Student: What surface does this nanobody cover on its target, a HEPN domain-containing protein?

Target: MKHEPESEARRWLLQAKHDLDDANFSSEGERFNLACFLSQQAAEKALKAYLMANKKEPWGHSVAELCEMASLKDSDFRNIKKRAATLDIYYIPTRYPNGLPGGIPSEAYLKEDAQRALSICNEVIDLVEKKIGIVKI

Starting nanobody: EVQLVESGGGLVQAGGSLRLSCVASGIDVSDYPLAWYRQPPGNERDWVATILDTRTLYADSVKGRFTVSRDNAKNTLYLQMNSLEPEDTATYYCWDFVNVIWGQGTLVTVSS

In silico complex, binder last:
């Protein structure tokens, strides 16, 4: 059903944008650990939106793996994978480990880490929006 | 094909030093995101350090004792371990964030 995949893609993308807004707010408030974590979450959800829009069932929490899945459809995702994959260092397992090693303890993060994470997250979201078009959601 | 091969492990006395190597092939380690993890006997893998294009991050348990560096000419990541403690006994692994690949590991044993 065309509306269900597009509706799911829109939901994931809206969630990604909300997480990005929260990441920016957290960084401005000097909550750099939260900004980094939310940047990983936002990028994960954006990539899931892309995969849903392309009628693929996304799985897992790894930005690296989701980028790889997306790159099978569009090589532009391969071009950002090297930078985007580093967001996974901020992933915090919540309930179901996805096979990634445990994340970095949050107290190690600096402002520069948050700025880097936000920049990468924006690159991922911008690419996803370009490829699926905001009006199509 | 990407491969990571760790070496330099062995038996060392507490307070001693050891340098581990992770030789990469299929990638260029310069500004490449890599990490060191360790698995103590009977335990899960624990994060040790991550080297990014902008900085290196360390677990609190190793901060000030361990140093990560690159040798771009040899395509190698190093872990310099100083002031070793028995709690540092583990198999040490190199991790590639981009390809989601582990090395084979190298065993470090720290005796009292």

Tutor: It covers helices and neighboring loops, with a hydrophobic middle around target Ile89 and Ile104 and a charged rim. Numbering is sequential along each chain, without an antibody scheme. All structures and outcomes here are computed predictions, untested by experiment.

Student: Binder Val100, in CDR3, rests against target Glu65. Does V100N make a better or a worse binder?

Tutor: A better one, as predicted, so it becomes the incumbent, the design that further swaps build on. Asn100 has no steady contact, but binder Asn99 gains a hydrogen bond to target Lys81 and binder Phe97 reaches target Thr86, while binder Leu57 leaves target Tyr109. The benefit may be indirect.

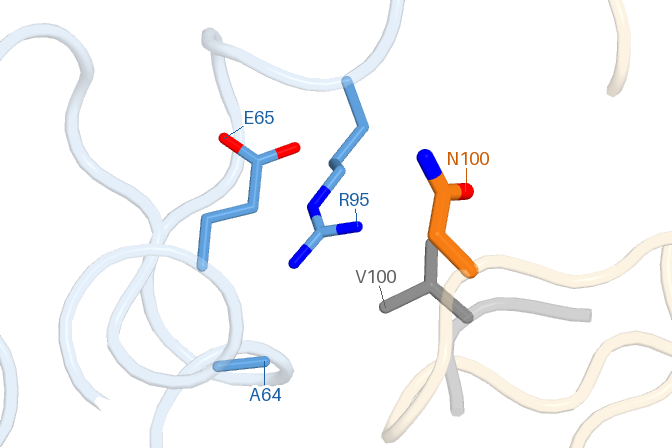
V100N near target Ala64, Glu65 and Arg95, with the old side chain gray, the new one orange and target residues blue. Throughout, dashed lines are the polar contacts of just the one model drawn; the discussion ignores those that don't recur across predictions.

Student: In CDR2, Leu52 touches target Thr86 and Ile89, and Asp53 forms a salt bridge with target Arg116. How do L52F and D53N alter the interaction?

Tutor: It is predicted to be greatly diminished. No reliable pose emerges, so crowding by the ring and loss of the charge pair are only guesses.

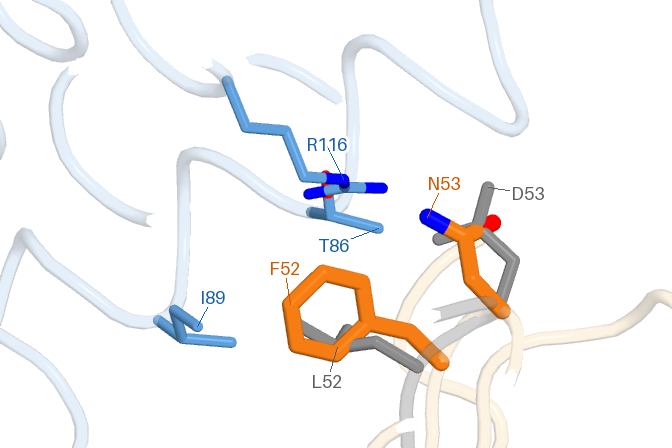
L52F and D53N overlaid on the earlier pose, beside target Thr86, Ile89 and Arg116.

Student: Binder Thr50 grazes target Ile89, while binder Arg55 lies against target Leu110 and pairs with Asp113. Do T50F and R55S weaken or strengthen binding?

Tutor: They weaken predicted binding sharply. Phe50 meets target Ile89 and Ile92, but Ser55 holds nothing steadily and the pose moves. The lost salt bridge or the added bulk could be responsible.

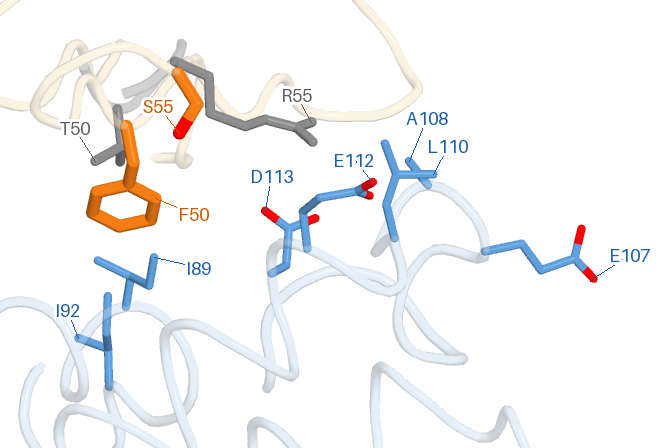
R55S and T50F with target Ile89, Ile92, Leu110 and Asp113.

Student: Binder Leu57 only brushes target Ile89 and Ala108. Would L57G, with L52F, D53N and R55G at those CDR2 contacts, bind more weakly than the incumbent, or more strongly?

Tutor: Far more weakly, the prediction says, with no dependable pose. Two glycines plausibly strip away contacts and loosen the loop.

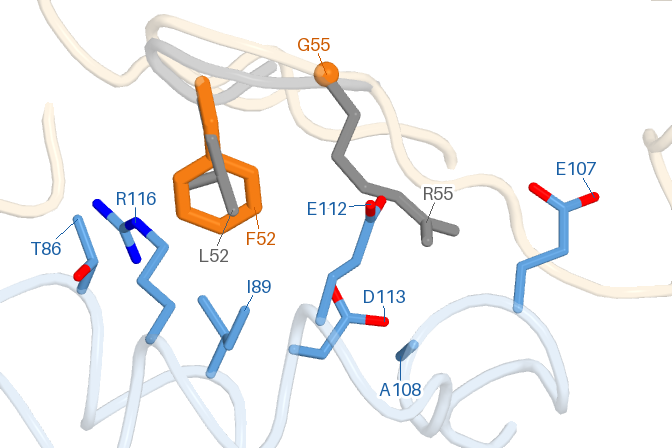
L52F and R55G overlaid on the earlier pose, near target Thr86, Ile89 and Asp113.

Student: Phe97, in CDR3, sits against target Thr86 and Ile89. Is the binder better or worse with F97Y?

Tutor: Much worse, as modelled. Tyr97 touches target Ile89 and Gly102 in a shifted pose. Binder Tyr32 and Pro33 lose target Lys82, and binder Val98 loses its backbone hydrogen bond to target Lys81. Accommodating the hydroxyl may displace this particular design.

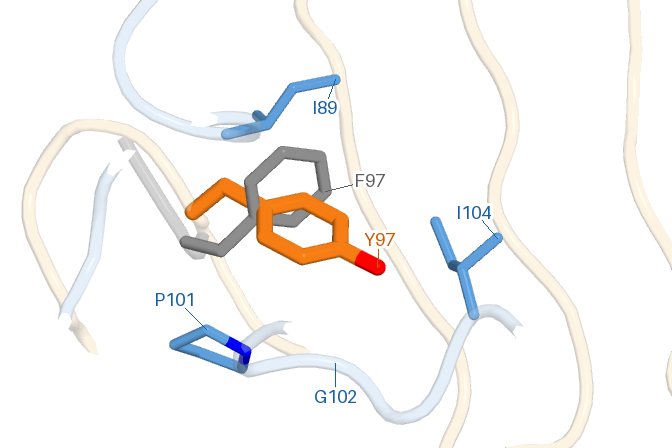
F97Y near target Ile89, Pro101 and Gly102, with the old binder overlaid on the new pose.

Student: Binder Thr50 and Leu57 both skim target Ile89. What do T50I and L57F do to the interaction?

Tutor: They enhance it in the prediction, giving a new incumbent. Both side chains press on target Ile89 and Ile104, and Phe57 also reaches target Asp113, though binder Val98 loses its backbone hydrogen bond. Together they probably cover the hydrophobic patch more fully.

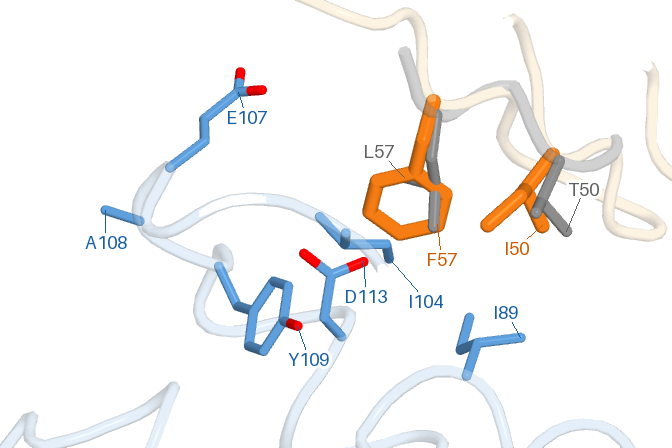
L57F and T50I with target Ile89, Ile104 and Asp113.

Student: This round combines V29I, D53G, F97Y and N100T. Binder Val29 and Asn100 lack steady contacts, Asp53 pairs with target Arg116, and Phe97 touches target Thr86 and Ile89. Does binding weaken or strengthen?

Tutor: It is predicted to strengthen, and all four swaps enter the incumbent. Tyr97 meets target Asp88 and Ile89, Thr100 meets target Glu65, and Ile29 and Gly53 have no steady partner. The pose shifts: binder Trp47 gains target Ile92 and binder Val98 regains its hydrogen bond, while binder Pro33, Phe57 and Asn99 each lose a contact. Tyrosine's effect apparently depends on its surroundings, but no single swap can take the credit.

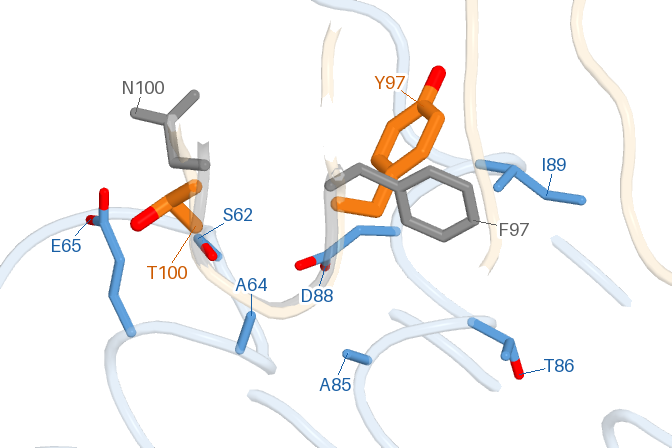
F97Y and N100T with target Glu65, Asp88 and Ile89.

Student: Binder Tyr32, Leu52, Phe57 and Thr100 touch target Lys82, Ile89, Ile104 and Glu65, respectively. Would Y32D, L52F, F57L and T100G give weaker or stronger binding than the incumbent's?

Tutor: Much weaker, by prediction. Asp32 forms a salt bridge with target Lys82, Phe52 and Leu57 keep those partners, and Gly100 has none. The pose moves, and binder Trp47 loses target Ile92 and Gly103. Poorer packing may outweigh the gains.

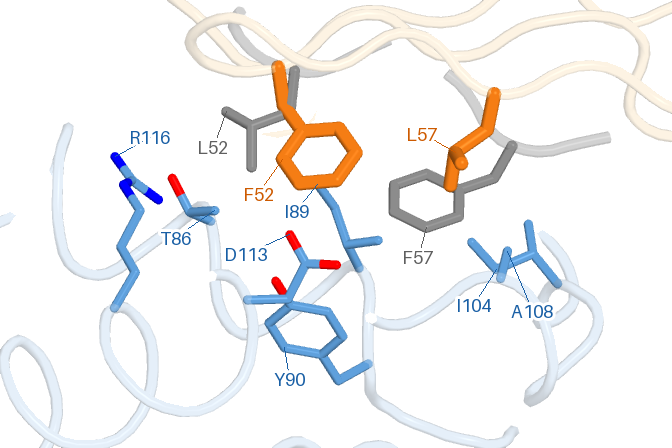
L52F and F57L with target Thr86, Ile89 and Ile104.

Student: Binder Tyr58 grazes target Pro105, and binder Val98 lies on target Lys82 and Ala85. Do Y58G and V98L, with L52I and F57I over the hydrophobic patch, make a better or a worse binder?

Tutor: A far worse one is predicted. With no trustworthy pose, contacts cannot explain why.

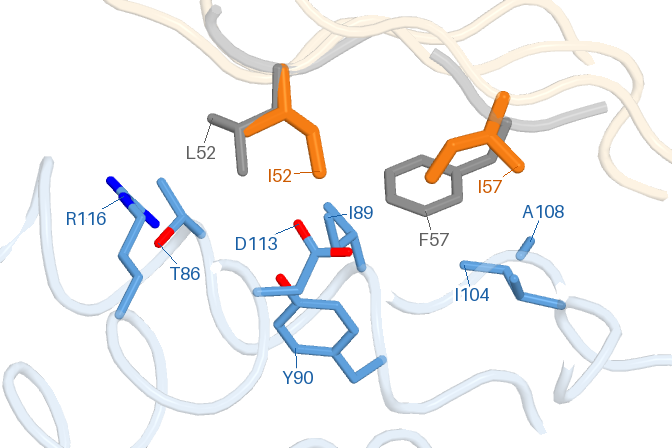
L52I and F57I overlaid on the earlier pose, near target Thr86, Ile89 and Ile104.

Student: How do L52E and V98W change the interaction, given that Leu52 covers target Thr86 and Ile89, and Val98 contacts target Lys81, Lys82 and Ala85?

Tutor: The modelled interaction is greatly diminished. Glu52 keeps both neighbors, probably at the cost of burying a charge. Trp98 touches both lysines but loses Ala85 and the backbone hydrogen bond, and binder Tyr32 leaves target Lys82. Tryptophan may be too large here.

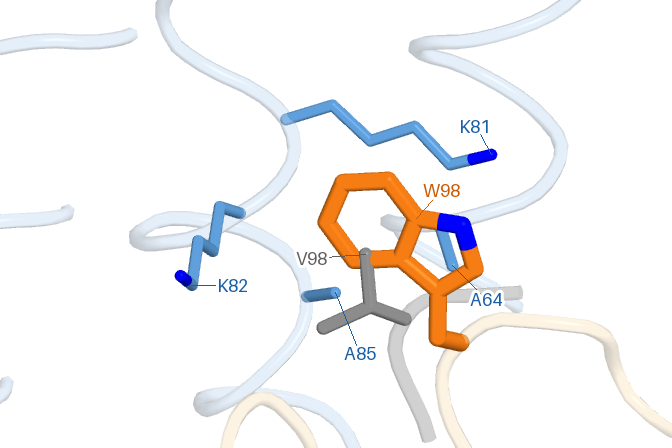
V98W with target Lys81, Lys82 and Ala85.

Student: Pro33, in CDR1, touches target Thr86. Does P33K weaken or strengthen binding alongside L52F, F57V and Y58G, which face target Ile89, Ile104 and Pro105?

Tutor: Predicted binding weakens greatly, and the placement is uncertain. Losing a rigid proline and reshaping CDR2 could both contribute.

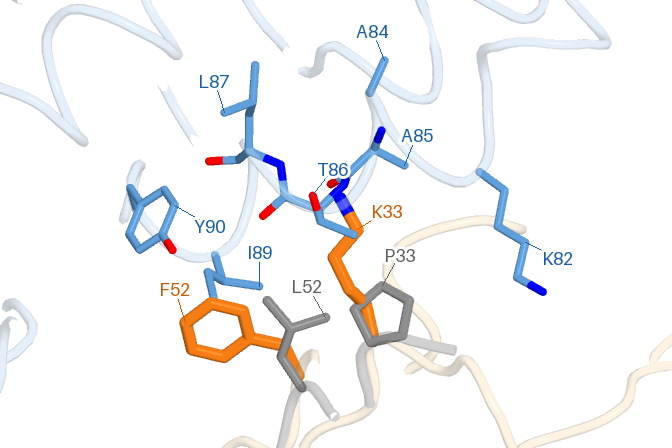
L52F and P33K overlaid on the earlier pose, near target Lys82, Thr86 and Ile89.

Student: Binder Arg55 now bonds to the backbone of target Ala108 as well as pairing with Asp113. Would R55L bind more weakly or more strongly together with Y32K and V98F, beside target Lys82, and T100K, beside target Glu65?

Tutor: Far weaker binding is expected, without a convincing pose. Leucine cannot form arginine's salt bridge, and Lys32 might repel target Lys82.

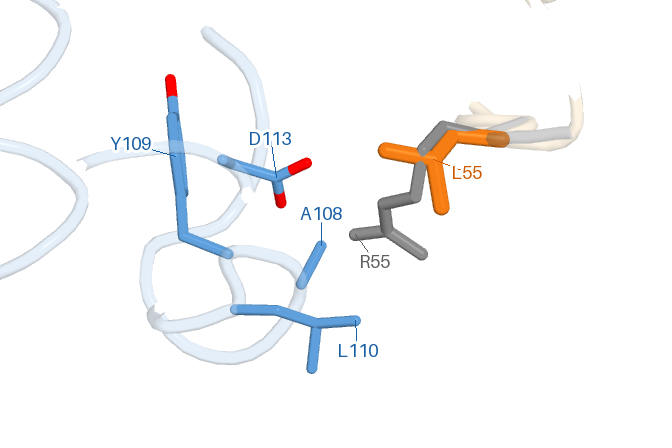
R55L overlaid on the earlier pose, near target Ala108, Leu110 and Asp113.

Student: Is the binder better or worse with just R55W and V98F, replacing the arginine at target Asp113 and the valine at target Ala85?

Tutor: Much worse in the prediction, again with no reliable placement. The rings may fit poorly, and tryptophan offers no positive charge.

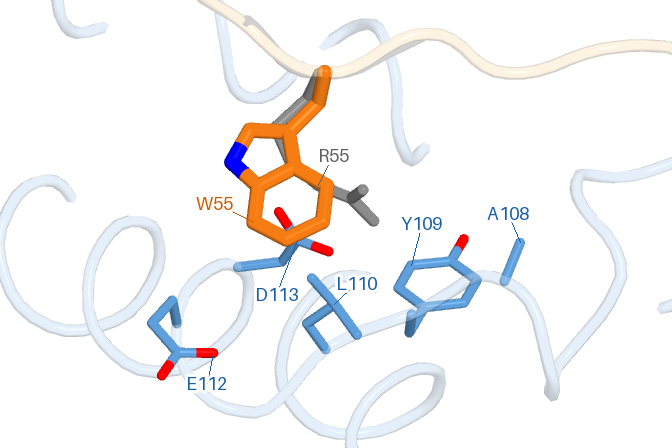
R55W overlaid on the earlier pose, near target Ala108, Leu110 and Asp113.

Student: Binder Asp31 forms a salt bridge with target Lys82, and binder Pro33 rests on target Thr86. How do D31E and P33A affect the interaction?

Tutor: It is predicted to fall off sharply, leaving no clear pose. The charge is preserved, so side-chain reach or loop stiffness may matter.

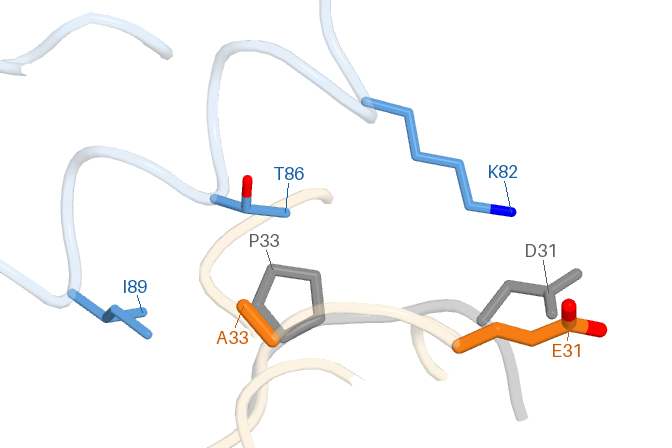
P33A and D31E overlaid on the earlier pose, near target Lys82, Thr86 and Ile89.

Student: Binder Phe57 leans on target Ile104. Does F57L alone weaken or strengthen binding?

Tutor: It greatly weakens predicted binding. Leu57 makes no steady contact and the pose shifts, separating binder Asp31, Trp47 and Leu52 from target Lys82, Gly103 and Thr86, respectively, with Asp31 losing its salt bridge. The ring probably helps seat the whole binder.

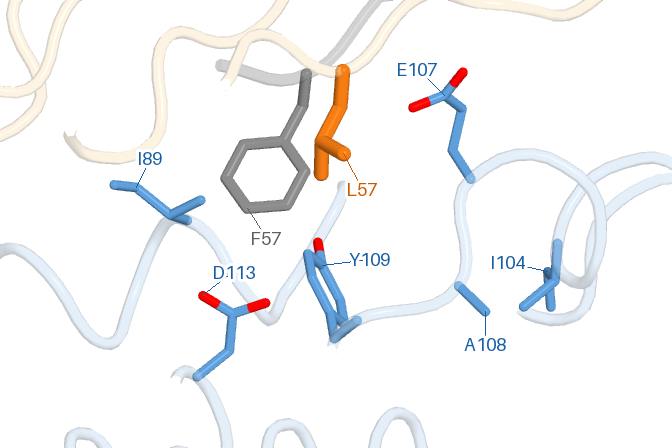
F57L with target Ile89, Ile104 and Ala108.

Student: Which design comes out best overall?

Tutor: The incumbent carrying V29I, T50I, D53G, L57F, F97Y and V100T, which is predicted to bind far better than the start, with a confidently modelled interface.

Final nanobody: EVQLVESGGGLVQAGGSLRLSCVASGIDISDYPLAWYRQPPGNERDWVAIILGTRTFYADSVKGRFTVSRDNAKNTLYLQMNSLEPEDTATYYCWDYVNTIWGQGTLVTVSS

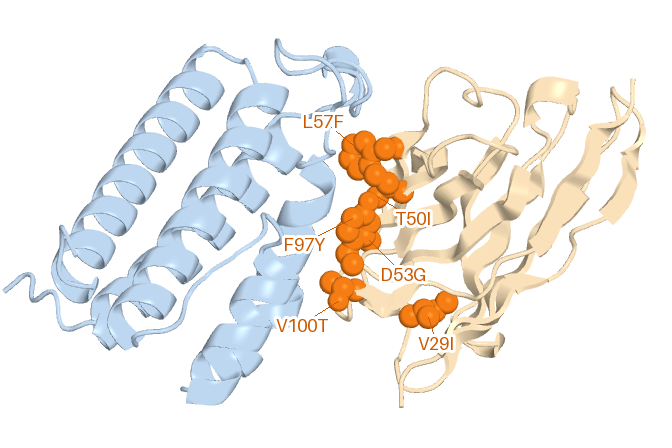
The final complex, with the target pale blue, the binder pale orange and side chains that differ from the start as orange spheres.

Student: What does this target want from a binder?

Tutor: The predictions favor hydrophobic cover of target Ile89 and Ile104 by binder Trp47, Ile50, Leu52, Phe57 and an aromatic residue at 97, where tyrosine's value depends on context. The ring at 57 has the most direct support. At the rim, they favor binder Asp31 and Arg55 opposite target Lys82 and Asp113, with binder Tyr32, Pro33 and a compact Val98 against the helix.

They argue against bulk or charge at binder position 52, larger residues at 98, removing Arg55 or Pro33, and glycine at 57 or 58, although each of those warnings comes from combined swaps.